# Mutations in a minibinder against an AsnC family transcriptional regulator

The target is an AsnC family transcriptional regulator from Primorskyibacter, possibly a single domain of it.

Target sequence: MTTCVFVQIRCKPGTTYLVADAIALKEIHSELYSTSGEYDLLMKLYIPEGEDVGKFINSHMLDIDGLERTMTTMTFKAF

Starting minibinder: MRKLVEEPEFEFEFSSKEELREKIKEVIEKTEKEAKEKGLEVGLNIFLVDENGKEVPASISATDDLRPLLDYDFEFPEGVEIKRARIYASFFKN

This is the structural model for those sequences.
């Protein structure tokens, strides 16, 4: 019915909470965490049926101030 | 939020990871040149597309510094033939 995806988000220095707040205002995520490593945030969301995942991410994410880079992983099966 | 000015799409076929990387580089160079000439910021989001037109696992996006897009090693799912890529570009003004 919907596609579950995970998006890792790298933010400009000092902007991680601003980016997280922007994501919360869009109300598109089911879960959002700060993470260590190369990326700063990990987001879980469900893409509405009938939408292209790439277009959905591009339309909702790339306009966020402070966002530098995302990496999206789609899922096929939950165990 | 950045203000979106235009949102072109690019789609192309490729037969190897090397060709994929070359075509991504061409899109990066074209879009960076346009952004610089117009005083805009640019972001790209790259997806692979299977033979049925469905976007497959793993995409990568970047804004402002697009060079990391060339270093990403796409993983191709087993049992799916991947021959096309789609790039969503977004041009923004401050």
């Amino acid at each position: 019915m919907t596609t579950c995806v995970f998006v890792q988000i790298r933010c400009k220095p000092g902007t991680t909470y601003l980016v997280a707040d922007a994501i919360a205002l869009k109300e598109i995520h089911s879960e959002l965490y700060s993470t260590s490593g190369e990326y700063d945030l990990l987001m879980k969301l469900y893409i509405p049926e009938g939408e292209d995942v790439g277009k959905f991410i591009n339309s909702h994410m790339l306009d966020i101030d402070g966002l530098e880079r995302t990496m999206t992983t789609m899922t096929f099966k939950a165990f | 939020m950045r203000k979106l000015v235009e949102e072109p799409e690019f789609e192309f076929e490729f037969s190897s990871k090397e060709e994929l990387r070359e075509k991504i580089k061409e899109v990066i160079e074209k879009t960076e040149k346009e952004a610089k000439e117009k005083g805009l910021e640019v972001g790209l989001n790259i997806f692979l597309v299977d033979e049925n037109g469905k976007e497959v696992p793993a995409s990568i996006s970047a804004t402002d510094d697009l060079r990391p897009l060339l270093d990403y090693d796409f993983e191709f799912p087993e049992g799916v033939e991947i021959k096309r890529a789609r790039i969503y570009a977004s041009f923004f003004k401050n």

All structures and changes in binding described here are computational predictions, unconfirmed by measurement.

## Round 1

Glutamate in place of the binder's Tyr88 is a predicted step backward from the starting design. The tyrosine lies on a strand and rests against the target's helical Gly54, Lys55 and Asn58. With glutamate, the binder cannot be placed reliably, suggesting that a charged group is a poor substitute for the ring's broad surface. The starting sequence remains the working design.

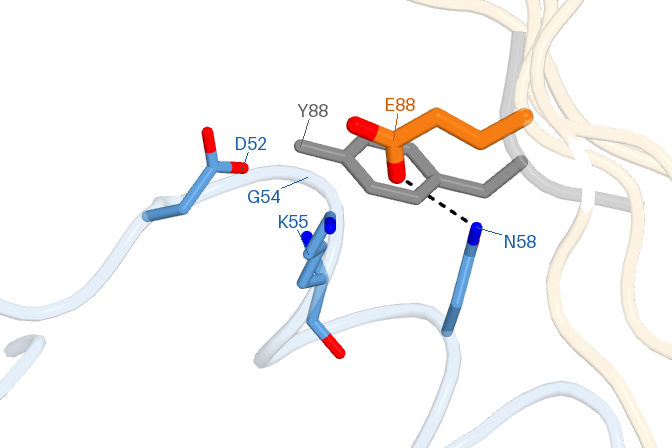
Glutamate in place of binder Tyr88 near target Asp52, Gly54, Lys55 and Asn58, with the old side chain gray, the new one orange and target residues blue. Throughout, dashed lines are the polar contacts of just the one model drawn; the text follows the consensus of the predictions, so the two can differ.

## Round 2

Glutamate in place of Thr63, together with glycine in place of Asp64, brings a predicted loss in complex formation. Binder Thr63 contacts target Leu62 and hydrogen-bonds to the backbone of Leu67 and Glu68, while Asp64, in a binder loop, forms a salt bridge with target Lys12. The variant has no dependable bound model, and either mutation could be responsible.

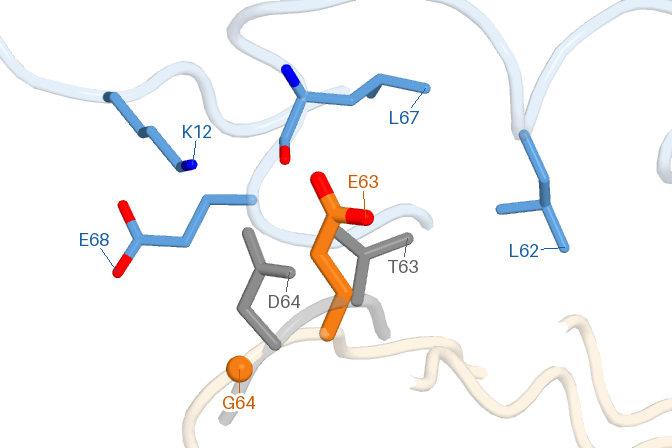
Glutamate and glycine in place of binder Thr63 and Asp64, with target Lys12, Leu62, Leu67 and Glu68.

## Round 3

With serine in place of Glu55, predicted binding holds steady. This binder loop glutamate hydrogen-bonds to the backbone of target Val53 and Gly54, but lies against the like-charged Asp52. Serine gives up both the bonds and the repulsion, which may offset each other, and only grazes target Met74. The mutation is not kept.

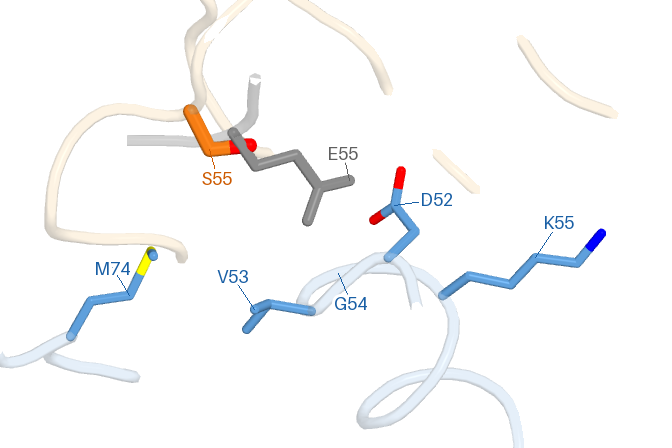
Serine in place of binder Glu55, with target Asp52 to Lys55 and Met74.

## Round 4

Asparagine in place of Ser59 is predicted to reduce affinity. Binder Ser59 belongs to a strand that pairs with a target strand, bonding to Thr72 there through both backbone and side chain. The variant's position on the target is uncertain, perhaps because the larger amide crowds this pairing.

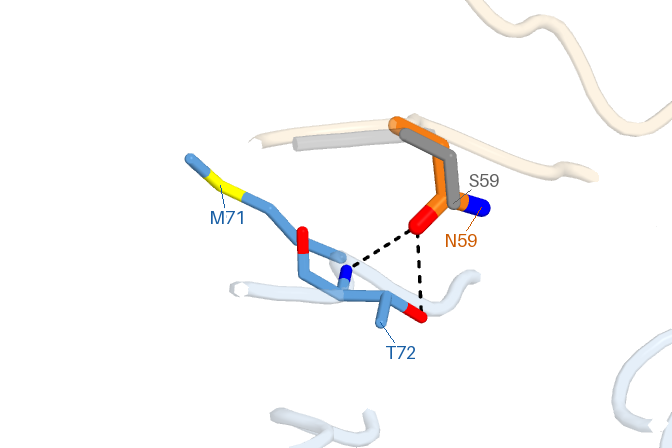
Asparagine in place of binder Ser59, beside target Met71 and Thr72.

## Round 5

As far as predicted binding goes, isoleucine in place of Met1 with arginine in place of Ser59 is detrimental. The binder's terminal methionine lies against target Ala22, Lys26, Asp63 and Ile64, and its backbone bonds to Asp65. No reliable complex emerges. Crowding at binder position 59 would fit round 4, although isoleucine may also contribute.

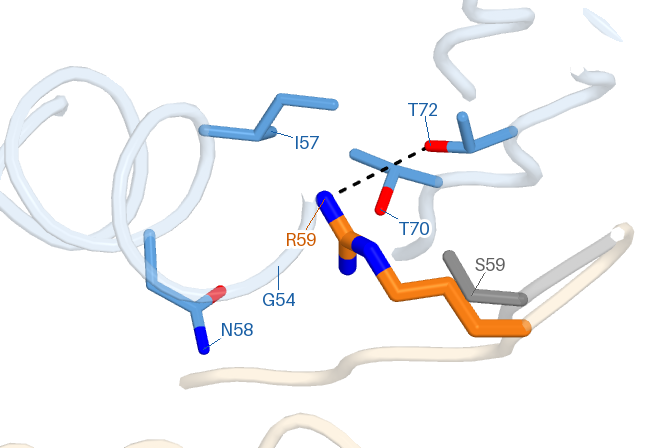
Arginine in place of binder Ser59, with target Gly54, Ile57, Asn58, Thr70 and Thr72.

## Round 6

Following the introduction of arginine in place of Ser61, predicted affinity decreases relative to the working design. Binder Ser61 continues the strand pairing, bonding backbone to backbone with target Thr70 while its hydroxyl reaches both the backbone and side chain of that residue. The variant finds no convincing placement; arginine is probably too large for this close fit.

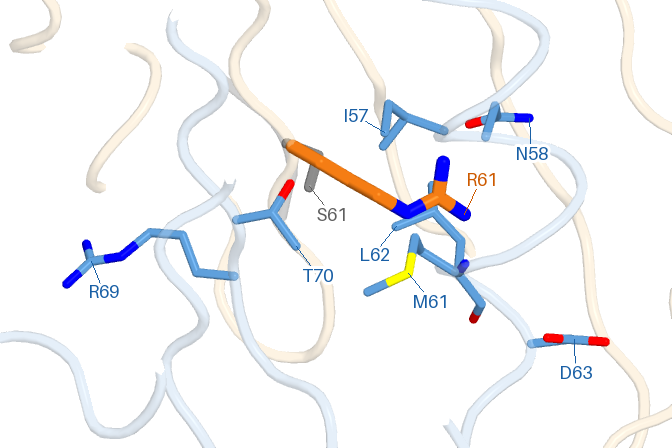
Arginine in place of binder Ser61, overlaid on the working design's pose, with target Ile57, Asn58, Leu62, Arg69 and Thr70 among the residues drawn.

## Round 7

In terms of predicted binding, histidine in place of Gly43 is a step backward. This binder strand glycine makes only glancing contact with target Leu62, yet the mutation leaves the binding mode unresolved. There may be too little room for a ring here.

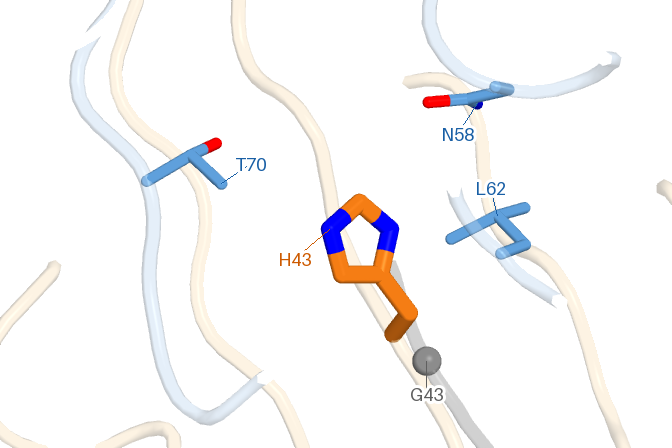
Histidine in place of binder Gly43, with target Asn58, Leu62 and Thr70.

## Round 8

Glutamine in place of Phe47 gives a computed loss in complex formation. From a binder strand, the phenylalanine covers target Val53 and Gly54. The variant cannot be positioned with confidence, which suggests that this patch prefers a nonpolar partner to an amide.

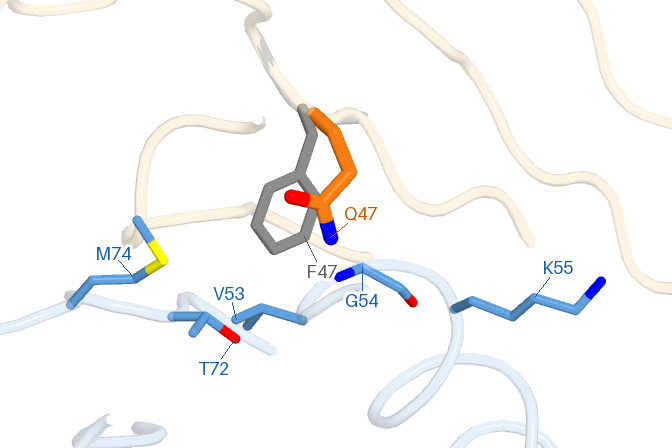
Glutamine in place of binder Phe47, overlaid on the working design's pose, with target Val53, Gly54, Lys55, Thr72 and Met74.

## Round 9

With valine in place of Met1 and asparagine in place of Arg86, predicted binding weakens. Binder Arg86, on a strand, only brushes target Asp52, whereas Met1 has the broad contacts described in round 5. The bound arrangement becomes uncertain. A short, branched side chain may lack methionine's reach, but neither round tests position 1 alone.

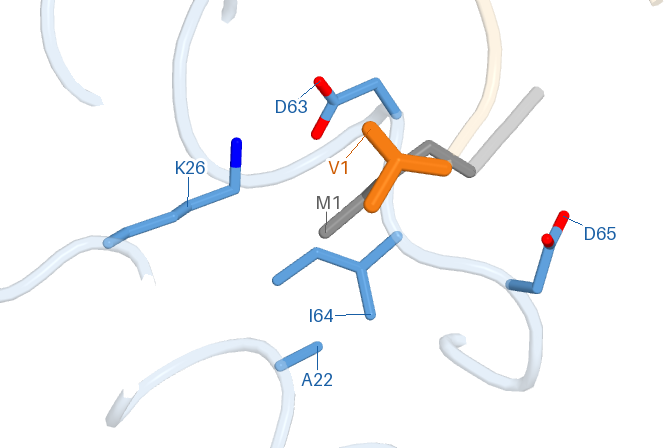
Valine in place of binder Met1, with target Ala22, Lys26 and Asp63 to Asp65.

## Round 10

Arginine in place of Leu44 is expected to reduce affinity. This binder strand leucine has only marginal contact with target Leu62, yet the variant yields no trustworthy complex. The contacts do not explain the result; disturbance of the binder's own fold is one possibility.

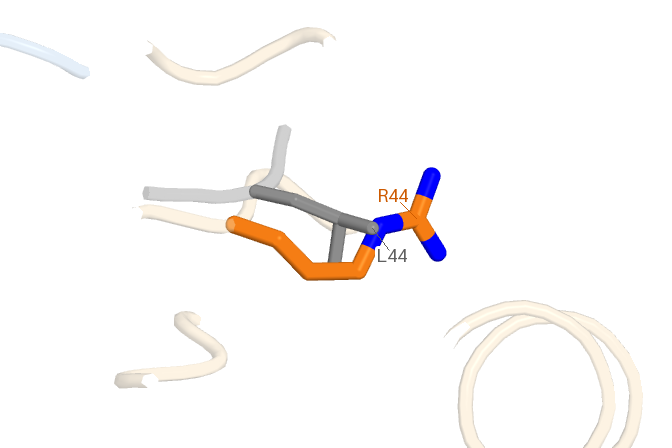
Arginine in place of binder Leu44, with no target residue near enough to be drawn.

## Round 11

For predicted binding, valine in place of Asn45 is strongly beneficial. From its binder strand, the asparagine hydrogen-bonds to the backbone of target Gly54 and touches Asn58. Valine instead nestles against target Gly54, Ile57, Asn58 and Leu62. Burying this largely nonpolar patch appears to be worth more than the hydrogen bond, and valine is also well suited to strands.

Elsewhere, binder Arg2 and Tyr88 gain contact with target Asp63 and Asp52, respectively. Side-chain hydrogen bonds from binder Glu7 to target Asn58 and from binder Ser59 to target Thr72 disappear. The Val45 variant becomes the working design.

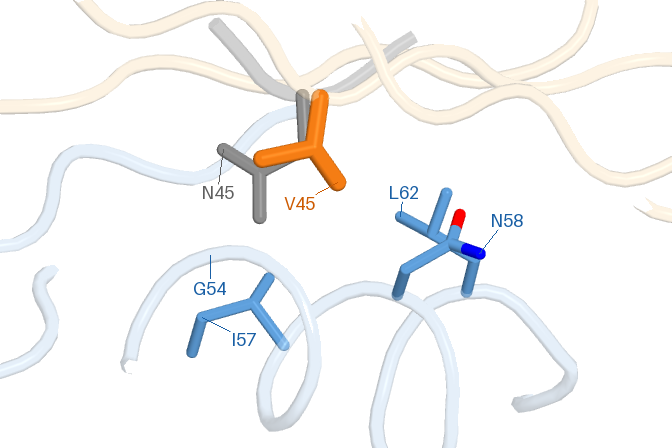
Valine in place of binder Asn45, with target Gly54, Ile57, Asn58 and Leu62.

## Round 12

With glutamate in place of Ser59 and glutamine in place of Ser61, computed affinity falls sharply from that of the working design. The binder's serines pair with target Thr72 and Thr70, and without them no reliable placement is found. Since Ser59 now bonds only through its backbone, its small size may matter more than its hydroxyl, although the two mutations cannot be separated.

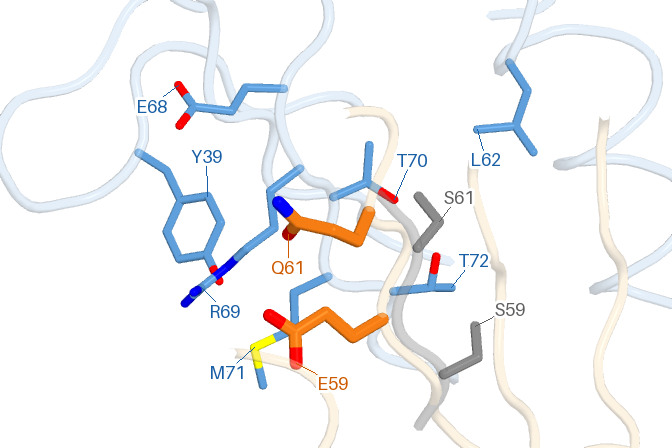
Glutamate and glutamine in place of binder Ser59 and Ser61, with target Tyr39, Leu62 and Glu68 to Thr72.

## Round 13

Threonine in place of Ser61, combined with tyrosine in place of Phe92, is a large step backward in predicted binding. Binder Phe92, on a strand, lies against target Leu62 and Asp63. Both mutations are conservative, yet the complex becomes poorly defined. Threonine retains a hydroxyl, so its extra methyl group may be too much beside target Thr70, though tyrosine could share responsibility.

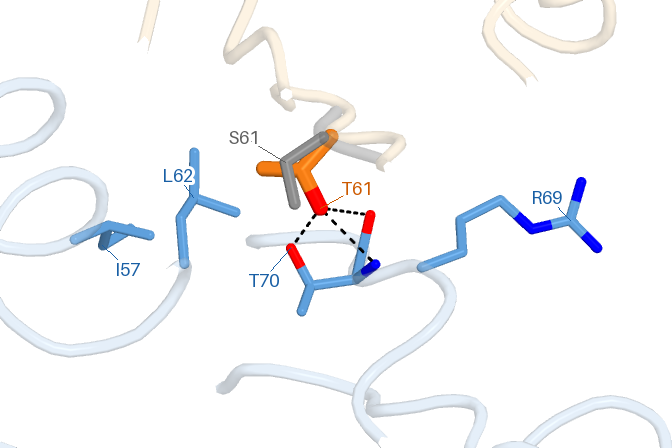
Threonine in place of binder Ser61, with target Ile57, Leu62, Arg69 and Thr70.

## Round 14

Phenylalanine in place of Ser61, again with tyrosine in place of Phe92, causes a large predicted loss in complex formation. The modelling gives no clear binding mode. Phenylalanine adds bulk and removes the hydroxyl that bonds to target Thr70, consistent with a tight space around binder position 61.

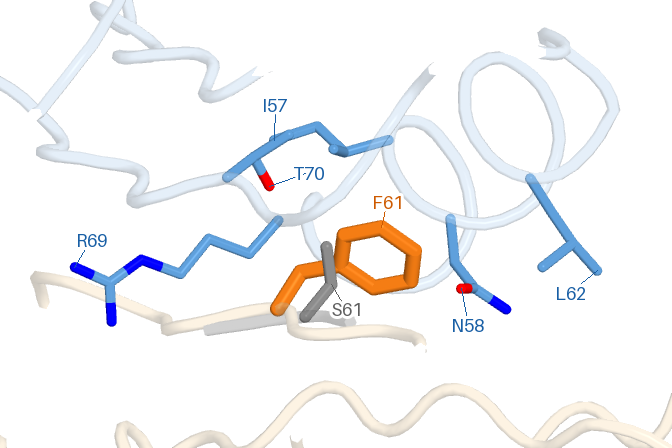
Phenylalanine in place of binder Ser61, with target Ile57, Asn58, Leu62, Arg69 and Thr70.

## Round 15

With isoleucine in place of Pro8 and tyrosine in place of Phe92, modelled binding weakens. Binder loop position 8 has no lasting target contact before or after, and Tyr92 preserves the contacts with target Leu62 and Asp63. Small shifts at binder Arg2 and Glu7 do not clearly explain the loss. The complex stays well defined despite Tyr92, which points to position 61 as the likelier cause of the larger losses in rounds 13 and 14.

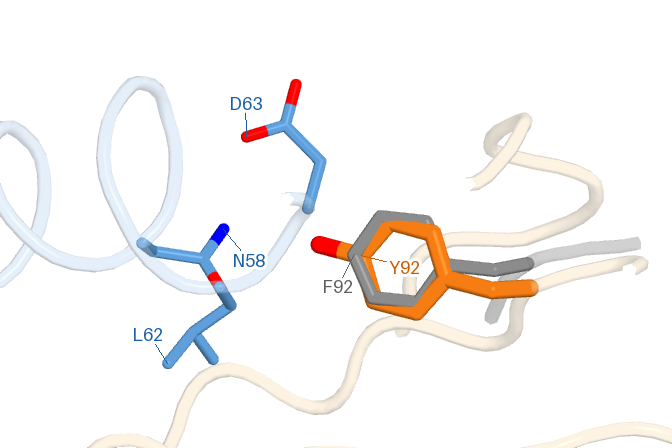
Tyrosine in place of binder Phe92, with target Asn58, Leu62 and Asp63.

## Round 16

Leucine in place of Ile60, together with threonine in place of Tyr72, is predicted to reduce affinity greatly. On the binder's pairing strand, Leu60 sits more firmly against target Met71 than isoleucine does. However, binder loop residue Tyr72 also covers Met71, and threonine makes no persistent target contact. Binder Pro57 gains packing against target Met74, while binder Tyr88 leaves target Asp52. Losing the ring over Met71 is a plausible cause, though not an isolated one.

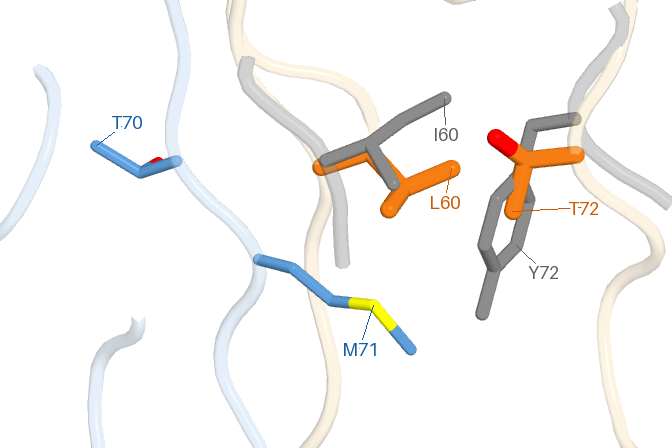
Leucine and threonine in place of binder Ile60 and Tyr72, with target Thr70 and Met71.

## Round 17

Glutamine in place of Glu55, with threonine in place of Pro57, is predicted to be beneficial for binding. Both lie in a binder loop. Gln55 leaves target Asp52, Val53 and Gly54 and settles against Met74. Thr57 only skims Met74, giving up proline's backbone hydrogen bond to it and contact with target Phe76.

Relief of charge repulsion may help, but serine also removes the charge in round 3 without a gain. Glutamine's longer reach or the change at position 57 may therefore matter too. Both mutations join the working design.

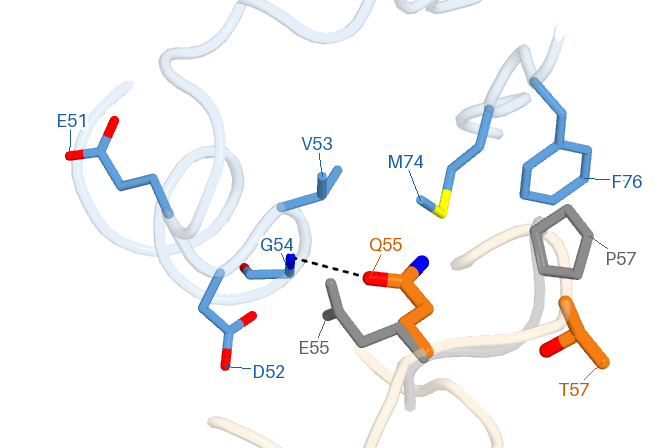
Glutamine and threonine in place of binder Glu55 and Pro57, with target Glu51 to Gly54, Met74 and Phe76.

## Round 18

With leucine in place of both Phe47 and Phe92, predicted affinity increases over the working design. Binder Leu47 only lightly touches target Asp52 and Gly54, and Leu92 keeps contact with target Asp63 but not Leu62. Binder Met1 and Arg2 also lose some packing.

New hydrogen bonds, however, link binder Ala89 and Ser90 to target Asn58, and binder Glu7 to target Ser59. Smaller side chains may let the binder settle closer to this helix, while Leu47, unlike the glutamine of round 8, remains nonpolar. Neither mutation can be credited alone, and both are kept.

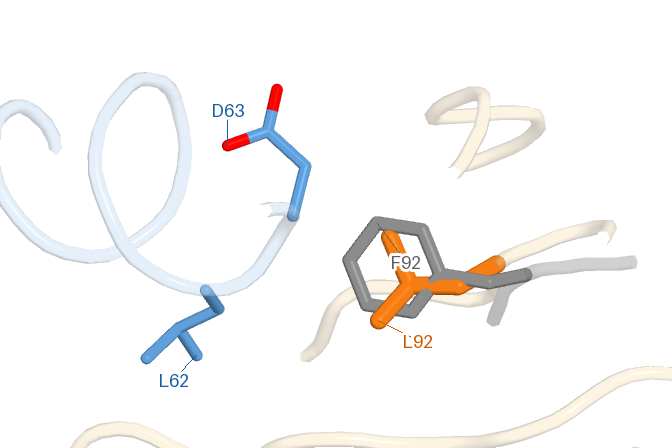
Leucine in place of binder Phe92, with target Leu62 and Asp63.

## Final design

The best design overall carries Val45, Leu47, Gln55, Thr57 and Leu92. Its interface is modelled with confidence, and its predicted binding is far better than that of the start.

Final minibinder: MRKLVEEPEFEFEFSSKEELREKIKEVIEKTEKEAKEKGLEVGLVILLVDENGKQVTASISATDDLRPLLDYDFEFPEGVEIKRARIYASFLKN

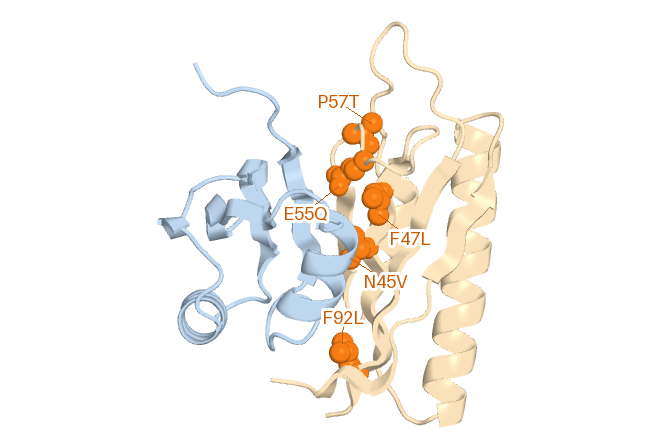
The final complex, with the target pale blue, the binder pale orange and side chains that differ from the start as orange spheres.

## What the target wants from a binder

The predictions favor a binder strand paired with target Glu68 to Thr72, carrying small serines at positions 59 and 61 and retaining Thr63. Every larger residue tried at 59 or 61, alone or in combination, accompanies a loss.

Against the target's helix, they favor a compact hydrophobic residue at binder position 45: valine, contacting target Gly54, Ile57, Asn58 and Leu62, gives the clearest gain. Nearby, they favor aromatic Tyr88, a nonpolar residue at 47 and glycine at 43. Leucines at 47 and 92 do well as a pair, as does neutral Gln55, against target Met74, with Thr57.

With less certainty, they favor retaining binder Tyr72 over target Met71, Met1 against target Lys26 and Asp63, and the salt bridge from binder Asp64 to target Lys12. They disfavor bulk at 43, 59 and 61, glutamine at 47, and the charged replacements tried at 44 and 88.